# Substitutions in a minibinder against a YolD-like protein

A tyrosine stood out on the strands of the target, a YolD-like family protein from the Terrabacteria group. Its ring lay among leucine and isoleucine side chains, beside a helix rich in charged residues.

Target sequence: MSRGMKKFLPFASLKEQALFLAEMQQQKKRVEKPTLSEDQCAEINRVLSEYTGETVLIYYYNRGFIKTHQAKIKKIDTLYKRLVFTDLTVSFTNLLHIEII

Starting binder, 92 residues: SPKEEVLRQIRGKSPLLNALVKGEKSPDEVIEEVKKMDNEGHKVIVPAQLSVRIRKIEDYFKKYGKDPELEKILRNLKKARKGVRKVILASQ

Backbone model:
């Protein structure tokens, strides 16, 4: 109980307090899935159709967040409509943008 | 003319990117405006829109050869895309 005075007195550093507030603000930044234009969809299709094994940077939607992944594509699965990487699989419906790096 | 057509195609519905294409905003000004966006979905659309425009100019060059005006626009588009990519990656 007496050692609990430190927990009663917020001795958390300004850095720790800033990290906690940043984490709460991060959770509030959930977004709806972006809608792609026809030109954006055509650009994705063209990069994939011309793909010859380069490292790509993809932007994809996942549960309210836009995430990135940088790797070579293991498989472009047109039957199941997904990009397969070694440690990640992304449905085409969640693929927002792709660039060759 | 083919050049007038590509100039029309790269001036889509984005006021921000139209200002970049017209030279009214620099790549650095575009990058700063993206950094100020509060919606990550809006941010990620910008590199996609830049890539579409870059593609149209590069396709023009493949078919008709280089053009000094389009080369300047292309350099500015590529500089903006590189900077916007850094902004988005830094927020991950």
């Amino acid at each position: 109980m007496s050692r609990g005075m430190k927990k009663f007195l917020p001795f958390a550093s300004l850095k720790e307090q800033a990290l906690f507030l940043a984490e709460m603000q991060q959770q509030k930044k959930r977004v709806e899935k972006p809608t792609l234009s026809e030109d954006q969809c055509a650009e994705i299709n063209r990069v994939l159709s011309e793909y010859t094994g380069e490292t790509v940077l993809i932007y994809y939607y996942n549960r309210g967040f836009i995430k990135t992944h940088q790797a070579k594509i293991k498989k472009i699965d047109t039957l199941y409509k997904r990009l397969v990487f070694t440690d990640l699989t992304v449905s085409f419906t969640n693929l927002l943008h792709i660039e060759i790096i | 003319s083919p050049k007038e057509e590509v100039l029309r195609q790269i001036r889509g519905k984005s006021p921000l990117l139209n200002a970049l294409v017209k030279g009214e905003k620099s790549p650095d000004e575009v990058i700063e405006e993206v950094k100020k966006m509060d919606n990550e979905g809006h941010k990620v659309i910008v590199p996609a829109q830049l890539s579409v425009r870059i593609r149209k100019i590069e396709d023009y060059f493949k078919k008709y050869g280089k053009d000094p005006e389009l080369e300047k626009i292309l350099r500015n588009l590529k500089k903006a895309r590189k900077g916007v990519r850094k902004v988005i990656l830094a927020s991950q």

The binder met this surface mainly with helices 4 and 5. Its Val44 and Ile88 rested against that tyrosine, target Tyr59, while its Arg55, Asp59 and Arg85 formed salt bridges. All structures and effects here were computed, so each verdict came from a prediction and not an experiment. Each variant was built on the best design so far and compared with it, and every substitution was in the binder.

## p.Leu89Val/p.Gln92Lys

This pair was predicted to be very harmful. Leu89, in helix 5, had lain against target Leu57 and Thr68, and the loop residue Gln92 had hydrogen-bonded to the backbone of target Ile66. The variant could not be placed reliably. Valine's shorter reach or the loss of the glutamine amide could have been responsible.

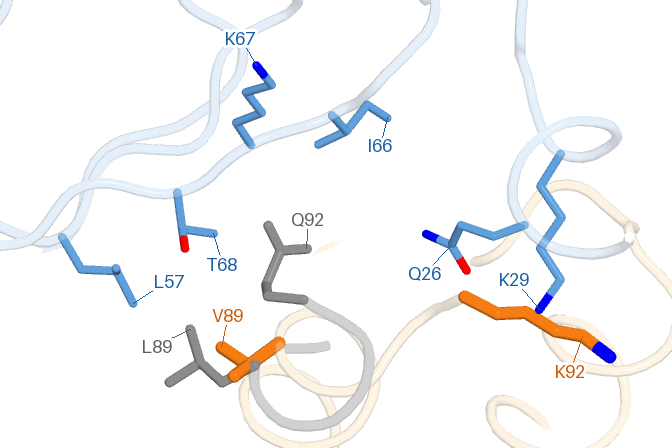
The p.Leu89Val/p.Gln92Lys variant is laid onto the earlier pose near target Leu57, Ile66 and Thr68, with old side chains gray, new ones orange and target residues blue. Here and below, any dashes link polar atoms that lie close in one sampled model; the text counts only contacts that most of the models share.

## p.Asp59Lys/p.Arg81Leu

Together these substitutions were predicted to be severely harmful. Asp59, in helix 4, had formed a salt bridge with target Arg46, and Arg81, in helix 5, had leaned on target Glu99. Both changes removed a charge complementary to the target, but with no dependable pose, neither could be singled out.

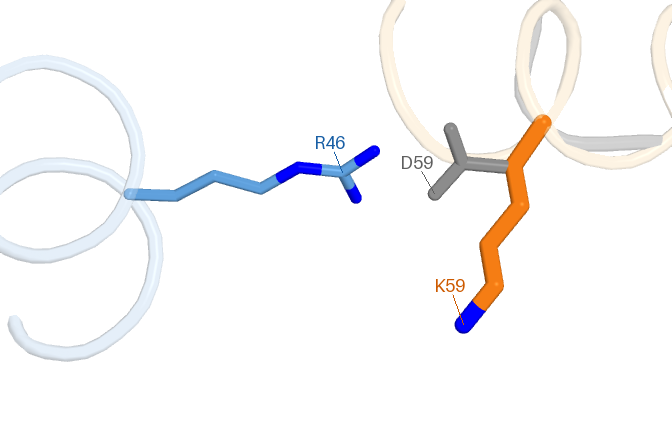
The p.Asp59Lys substitution is shown on the earlier pose beside target Arg46.

## p.Lys62Leu/p.Ile88Thr

The variant was predicted to be very harmful, and its placement was uncertain. Lys62, in helix 4, had sat near the like charge of target Arg46, while Ile88, in helix 5, had covered target Tyr59. A smaller, polar threonine may have suited that ring poorly, although it was not tested alone.

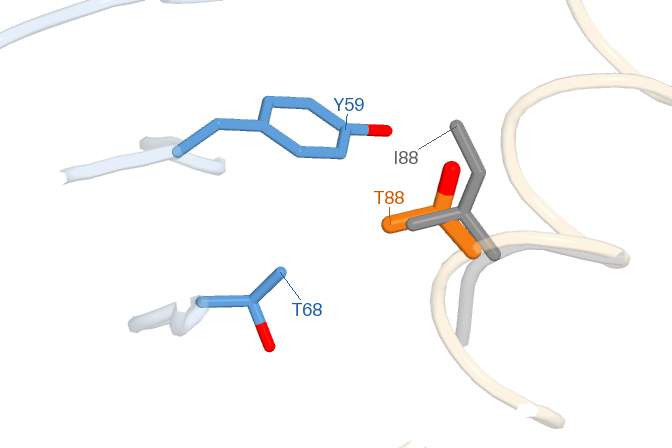
The p.Ile88Thr substitution is overlaid on the earlier pose near target Tyr59 and Thr68.

## p.Arg81Lys/p.Arg85Glu

These helix 5 substitutions were predicted to be harmful. Arg85 had lain along target Leu57 and paired with target Glu99. Glu85 hydrogen-bonded to target Tyr59 but brought a negative charge close to Glu99, and binder Leu89 lost contact with Leu57. Lys81 took over the salt bridge, which apparently did not make up for the repulsion and lost packing.

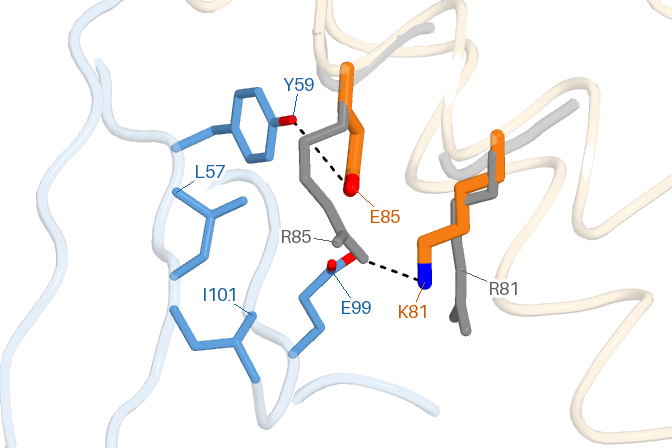
The p.Arg81Lys/p.Arg85Glu pair is shown with target Leu57, Tyr59 and Glu99.

## p.Ser51Lys

On its own, this substitution was predicted to be severely harmful. Ser51, in helix 4, had only grazed target Glu43, His97 and Glu99. Lysine might seem suited to those acids, yet no trustworthy pose emerged, perhaps because a long side chain did not fit there.

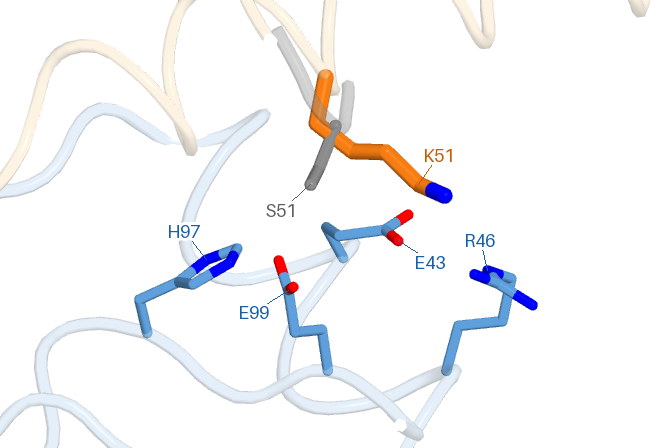
The p.Ser51Lys substitution is shown near target Glu43, His97 and Glu99.

## p.Pro47Trp/p.Gln92Ala

The prediction for this pair was very harmful. Pro47, in helix 4, had lightly touched target Tyr59, His97 and Glu99. The binder took a different pose, with Trp47 against target Gln17 and Phe20. Ala92 merely brushed target Lys29, and the hydrogen bond to target Ile66 was gone. Tryptophan's bulk, the missing amide or both may have displaced it.

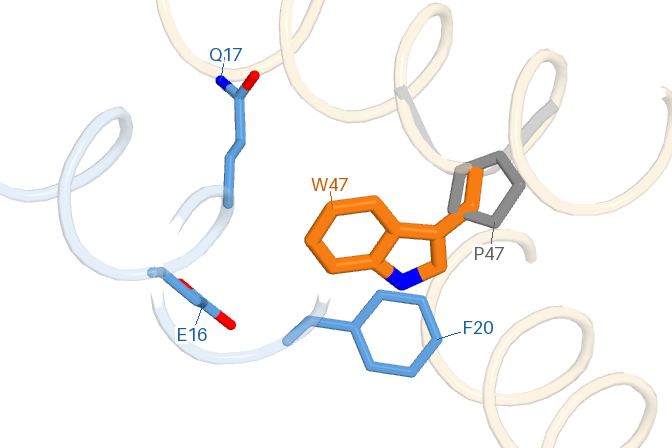
The p.Pro47Trp substitution is shown near target Glu16, Gln17 and Phe20, with the old binder laid onto the new pose.

## p.Ser51Gly/p.Ser91Thr

These two modest changes were predicted to be very harmful, leaving no reliable pose. Ser51 had made only slight contact, and Ser91, in helix 5, had made none consistently, so the contacts did not explain the result. Glycine and threonine can both weaken a helix, which was one possibility.

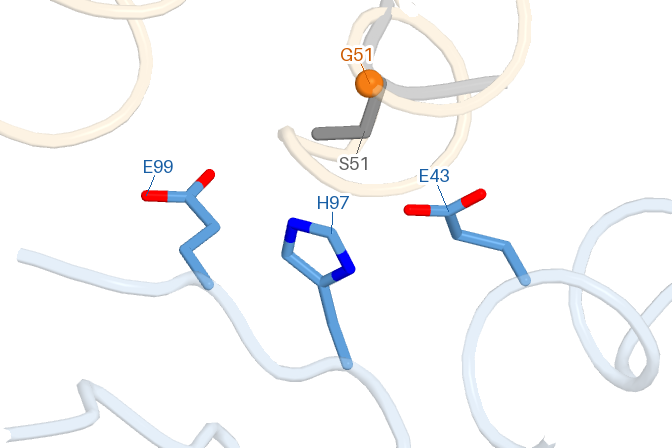
The p.Ser51Gly substitution is placed on the earlier pose near target Glu43, His97 and Glu99.

## p.Val44Lys

Lysine here was predicted to be severely harmful. Val44, in helix 4, had nestled against target Tyr59 and Ile66, and the variant found no convincing placement. This nonpolar patch probably could not accommodate a longer, charged side chain.

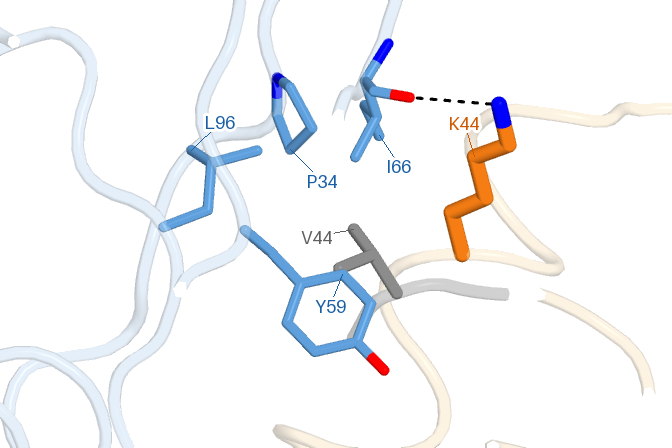
The p.Val44Lys substitution is shown among target Pro34, Tyr59, Ile66 and Leu96.

## p.Lys35Arg/p.Ala48Gly

This pair was predicted to be helpful. Position 35, in helix 3, had no consistent target contact before or after. In helix 4, Ala48 had pressed on target Gln40 and His97, which Gly48 only skimmed. Binder Ile45 gained a backbone hydrogen bond to target Gln40, while binder Gln92 lost its bond to the backbone of target Ile66. Helix 4 may have settled differently, but neither substitution could be credited alone. Both were carried forward in the new best design so far.

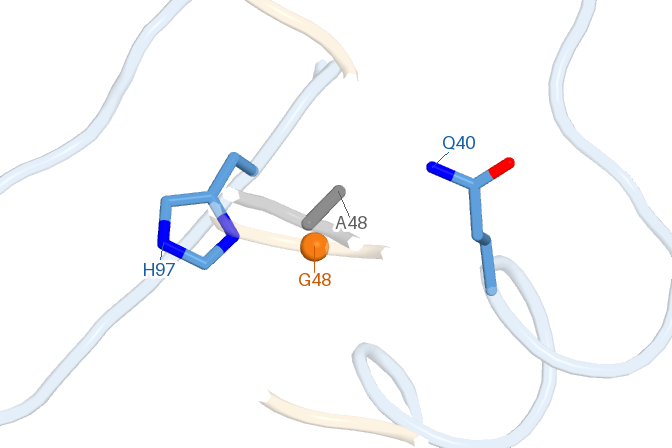
The p.Ala48Gly substitution is shown beside target Gln40 and His97.

## p.Pro47Ala

Alanine at position 47 was predicted to be helpful. In the best design so far, Pro47 had rested on target Tyr59 and His97, whereas Ala47 scarcely reached target His97 and Glu99. Binder Val44 exchanged target Ile66 for Leu96, binder Asn39 met target Val31, and binder Arg81 lay against target Glu99. Proline lacks the backbone NH that a helix uses for hydrogen bonding, so replacing it may have let helix 4 sit better. The substitution was kept alongside the previous two.

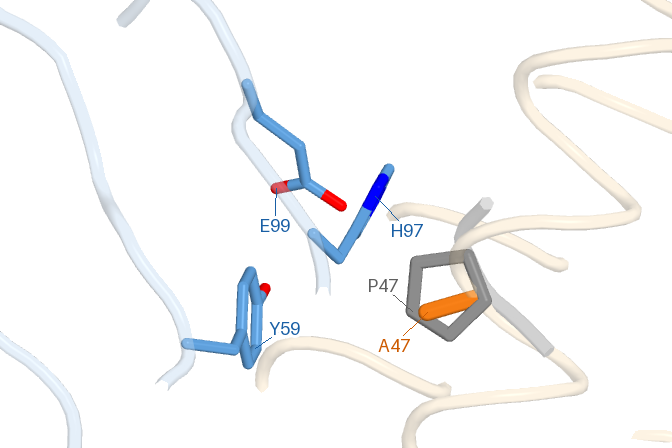
The p.Pro47Ala substitution is shown with target Tyr59, His97 and Glu99.

## p.Val52His/p.Arg55Lys

These helix 4 substitutions were predicted to be harmful. Val52 had touched target Asp39 and Gln40, but His52 kept only Asp39. Arg55 had bridged target Glu43 and Glu50, whereas Lys55 reached neither and stayed beside the positive target Arg46. Binder Asp59 also lost its salt bridge. Poorer packing at position 52 or a positive charge left unpaired at 55 could have accounted for the decline.

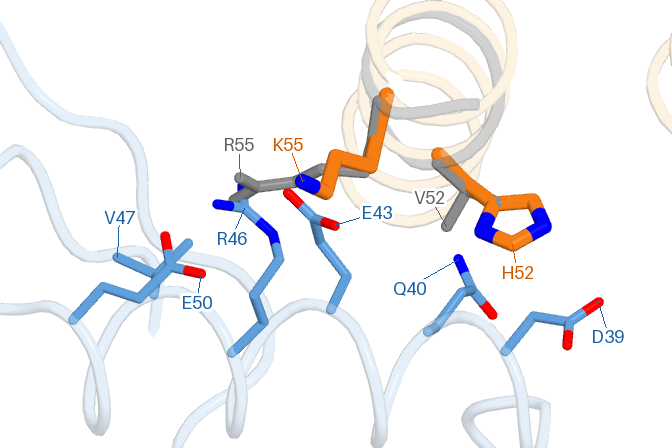
The p.Val52His/p.Arg55Lys pair is shown with target Asp39, Gln40, Glu43, Arg46 and Glu50.

## p.Asp59Arg

This charge reversal was predicted to be harmless, with no real gain, and was not retained. The salt bridge to target Arg46 disappeared, and Arg59 found no lasting partner. Binder Lys62 also ceased to lie near Arg46, so reduced repulsion may have offset the loss. The bridge appeared dispensable in this design.

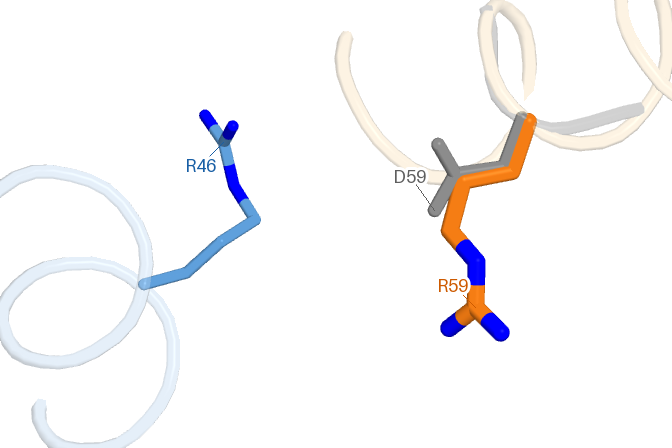
The p.Asp59Arg substitution is shown with target Arg46.

## p.Ile45Glu/p.Ala47Ile

The pair was predicted to be harmless but no improvement, and was set aside. Ile45, in helix 4, had lain against target Pro34 and Gln40. Glu45 gave up that packing but hydrogen-bonded to Gln40. Ile47 reached target Tyr59 and His97 more fully than alanine had, and binder Arg81 formed a salt bridge with target Glu99. Gains and losses may have cancelled.

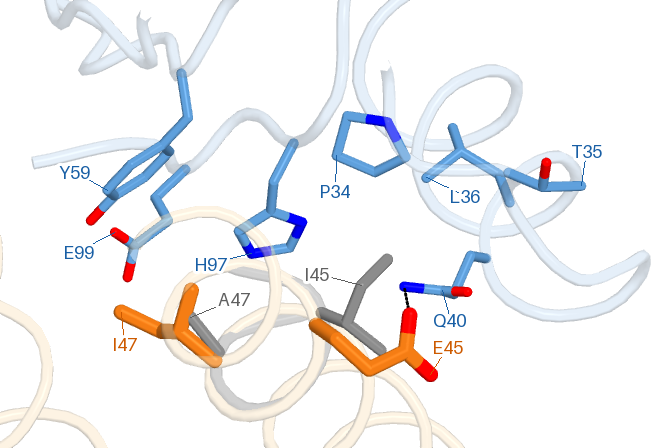
The p.Ile45Glu/p.Ala47Ile pair is shown near target Pro34, Gln40, Tyr59 and His97.

## p.Gln49Ala

Shortening this helix 4 residue was predicted to be neutral. Gln49 had hydrogen-bonded to target Ser37 and Gln40, while Ala49 made only glancing contact with Gln40. Those bonds seemed to add little, perhaps because water could satisfy the same groups. Glutamine stayed.

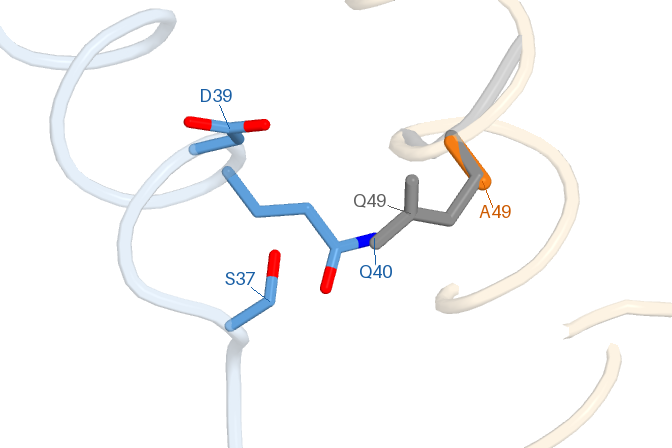
The p.Gln49Ala substitution is shown with target Ser37, Asp39 and Gln40.

## p.Arg81Gln

Glutamine here was predicted to be harmless, without benefit. Arg81 had leaned on target Glu99, which Gln81 hardly reached, and binder Ala47 gained a backbone hydrogen bond to target His97. A positive charge thus seemed optional at position 81, though arginine was retained.

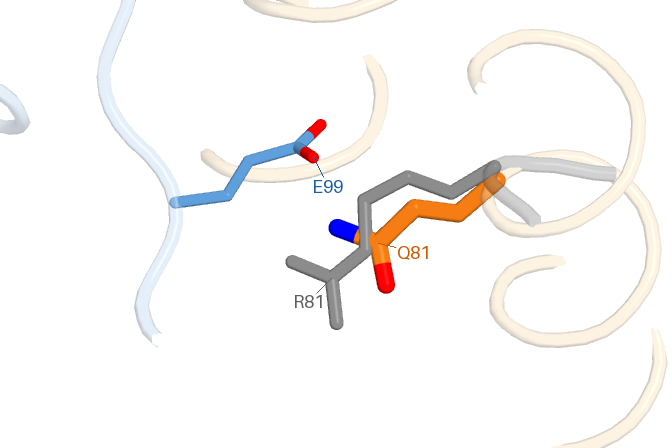
The p.Arg81Gln substitution is shown beside target Glu99.

## p.Gly48Asn

This substitution was predicted to be neutral and was not adopted. Unlike glycine, Asn48 fitted against target Gln40 and His97 and hydrogen-bonded to Gln40 and the backbone of target Leu96. Binder Ser51 gained contact with target Glu43, while binder Gln92 lost a hydrogen bond to target Thr68. The added contacts brought no net advantage, but position 48 evidently had room for more than glycine.

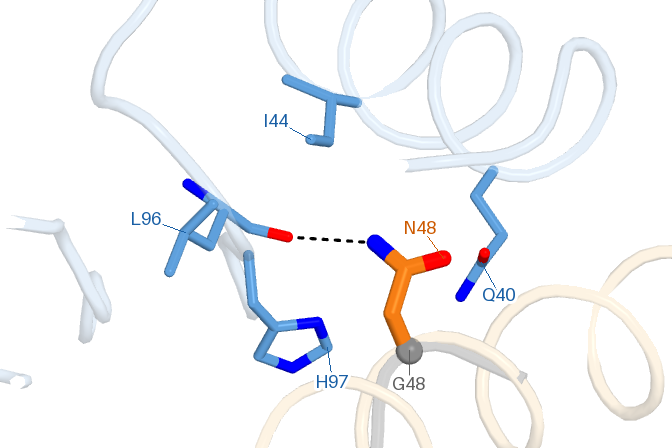
The p.Gly48Asn substitution is shown among target Gln40, Leu96 and His97.

## p.Ser51Leu/p.Arg85Val

Combined, these substitutions were predicted to be very harmful. Leu51 pressed on target His97, which serine had only grazed. Val85 lost the salt bridge to target Glu99 and only brushed target Leu57 and Tyr59. The pose shifted, and binder Arg55 lost its bridge to target Glu50. Crowding at 51 or the missing arginine at 85 could each have contributed.

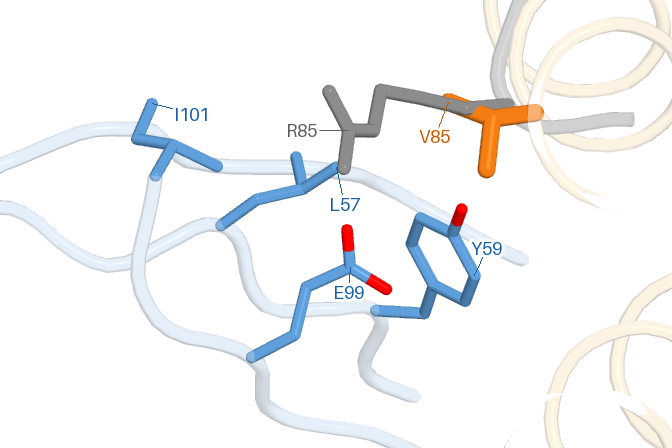
The p.Arg85Val substitution is shown with target Leu57, Tyr59 and Glu99.

## p.Arg55Tyr/p.Ser91Trp

The two aromatic residues were predicted to be harmless, leaving the best design so far unchanged. Tyr55 lay against target Arg46 but lacked arginine's bridges to target Glu43 and Glu50, and binder Asp59 lost its bridge too. Trp91 rested on target Lys28, which serine had barely reached. Aromatic packing against these long, positive side chains may have compensated for the lost salt bridges.

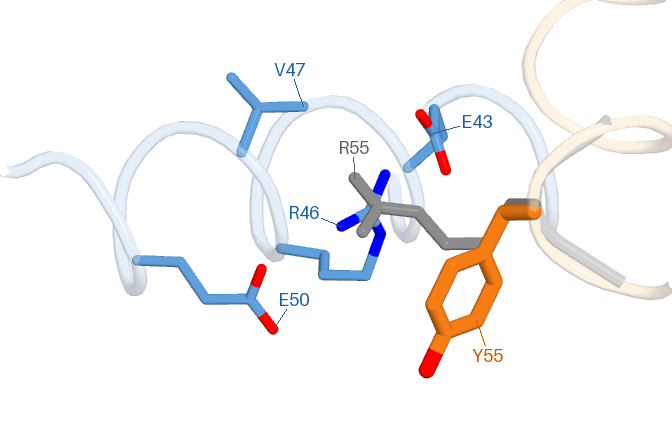
The p.Arg55Tyr substitution is shown with target Glu43, Arg46, Val47 and Glu50.

## The final design

The best design overall carried p.Lys35Arg/p.Pro47Ala/p.Ala48Gly. It was predicted to be far better than the start, with a confidently modelled interface.

Final sequence: SPKEEVLRQIRGKSPLLNALVKGEKSPDEVIEEVRKMDNEGHKVIVAGQLSVRIRKIEDYFKKYGKDPELEKILRNLKKARKGVRKVILASQ

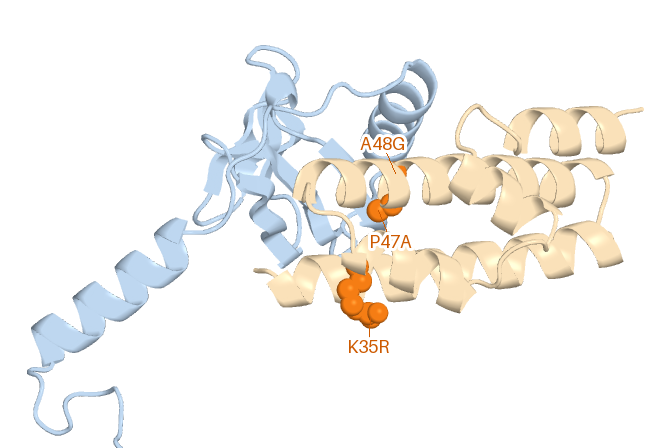
The whole final complex is shown with the target pale blue, the binder pale orange and side chains that differ from the start as orange spheres.

## What the target wants from a binder

The predictions favored nonpolar cover for the target's strands, with binder Val44 on Tyr59 and Leu96, Ile88 on Tyr59, and Leu89 on Leu57 and Thr68. They also favored keeping binder Arg85, which combined packing on target Leu57 with a salt bridge to Glu99, and binder Gln92, which hydrogen-bonded to the target backbone at Ile66 and Thr68. Among these positions only 44 was tested alone, so the case for the others rested on paired substitutions.

In binder helix 4, the predictions favored alanine over proline at 47, serine at 51 and, less certainly, valine at 52 against target Asp39 and Gln40. Glycine at 48 helped in combination with Arg35, and asparagine served about equally well. Polar contacts from binder positions 49, 59 and 81 could each be given up, and even the salt bridges of Arg55 were replaceable in the variant with Tyr55 and Trp91.

The clearest things to avoid were lysines at binder positions 44 and 51. Variants with tryptophan at 47, glycine or leucine at 51, glutamate or valine at 85, or smaller residues at 88, 89 or 92 were also predicted to fare worse, though each carried a second substitution.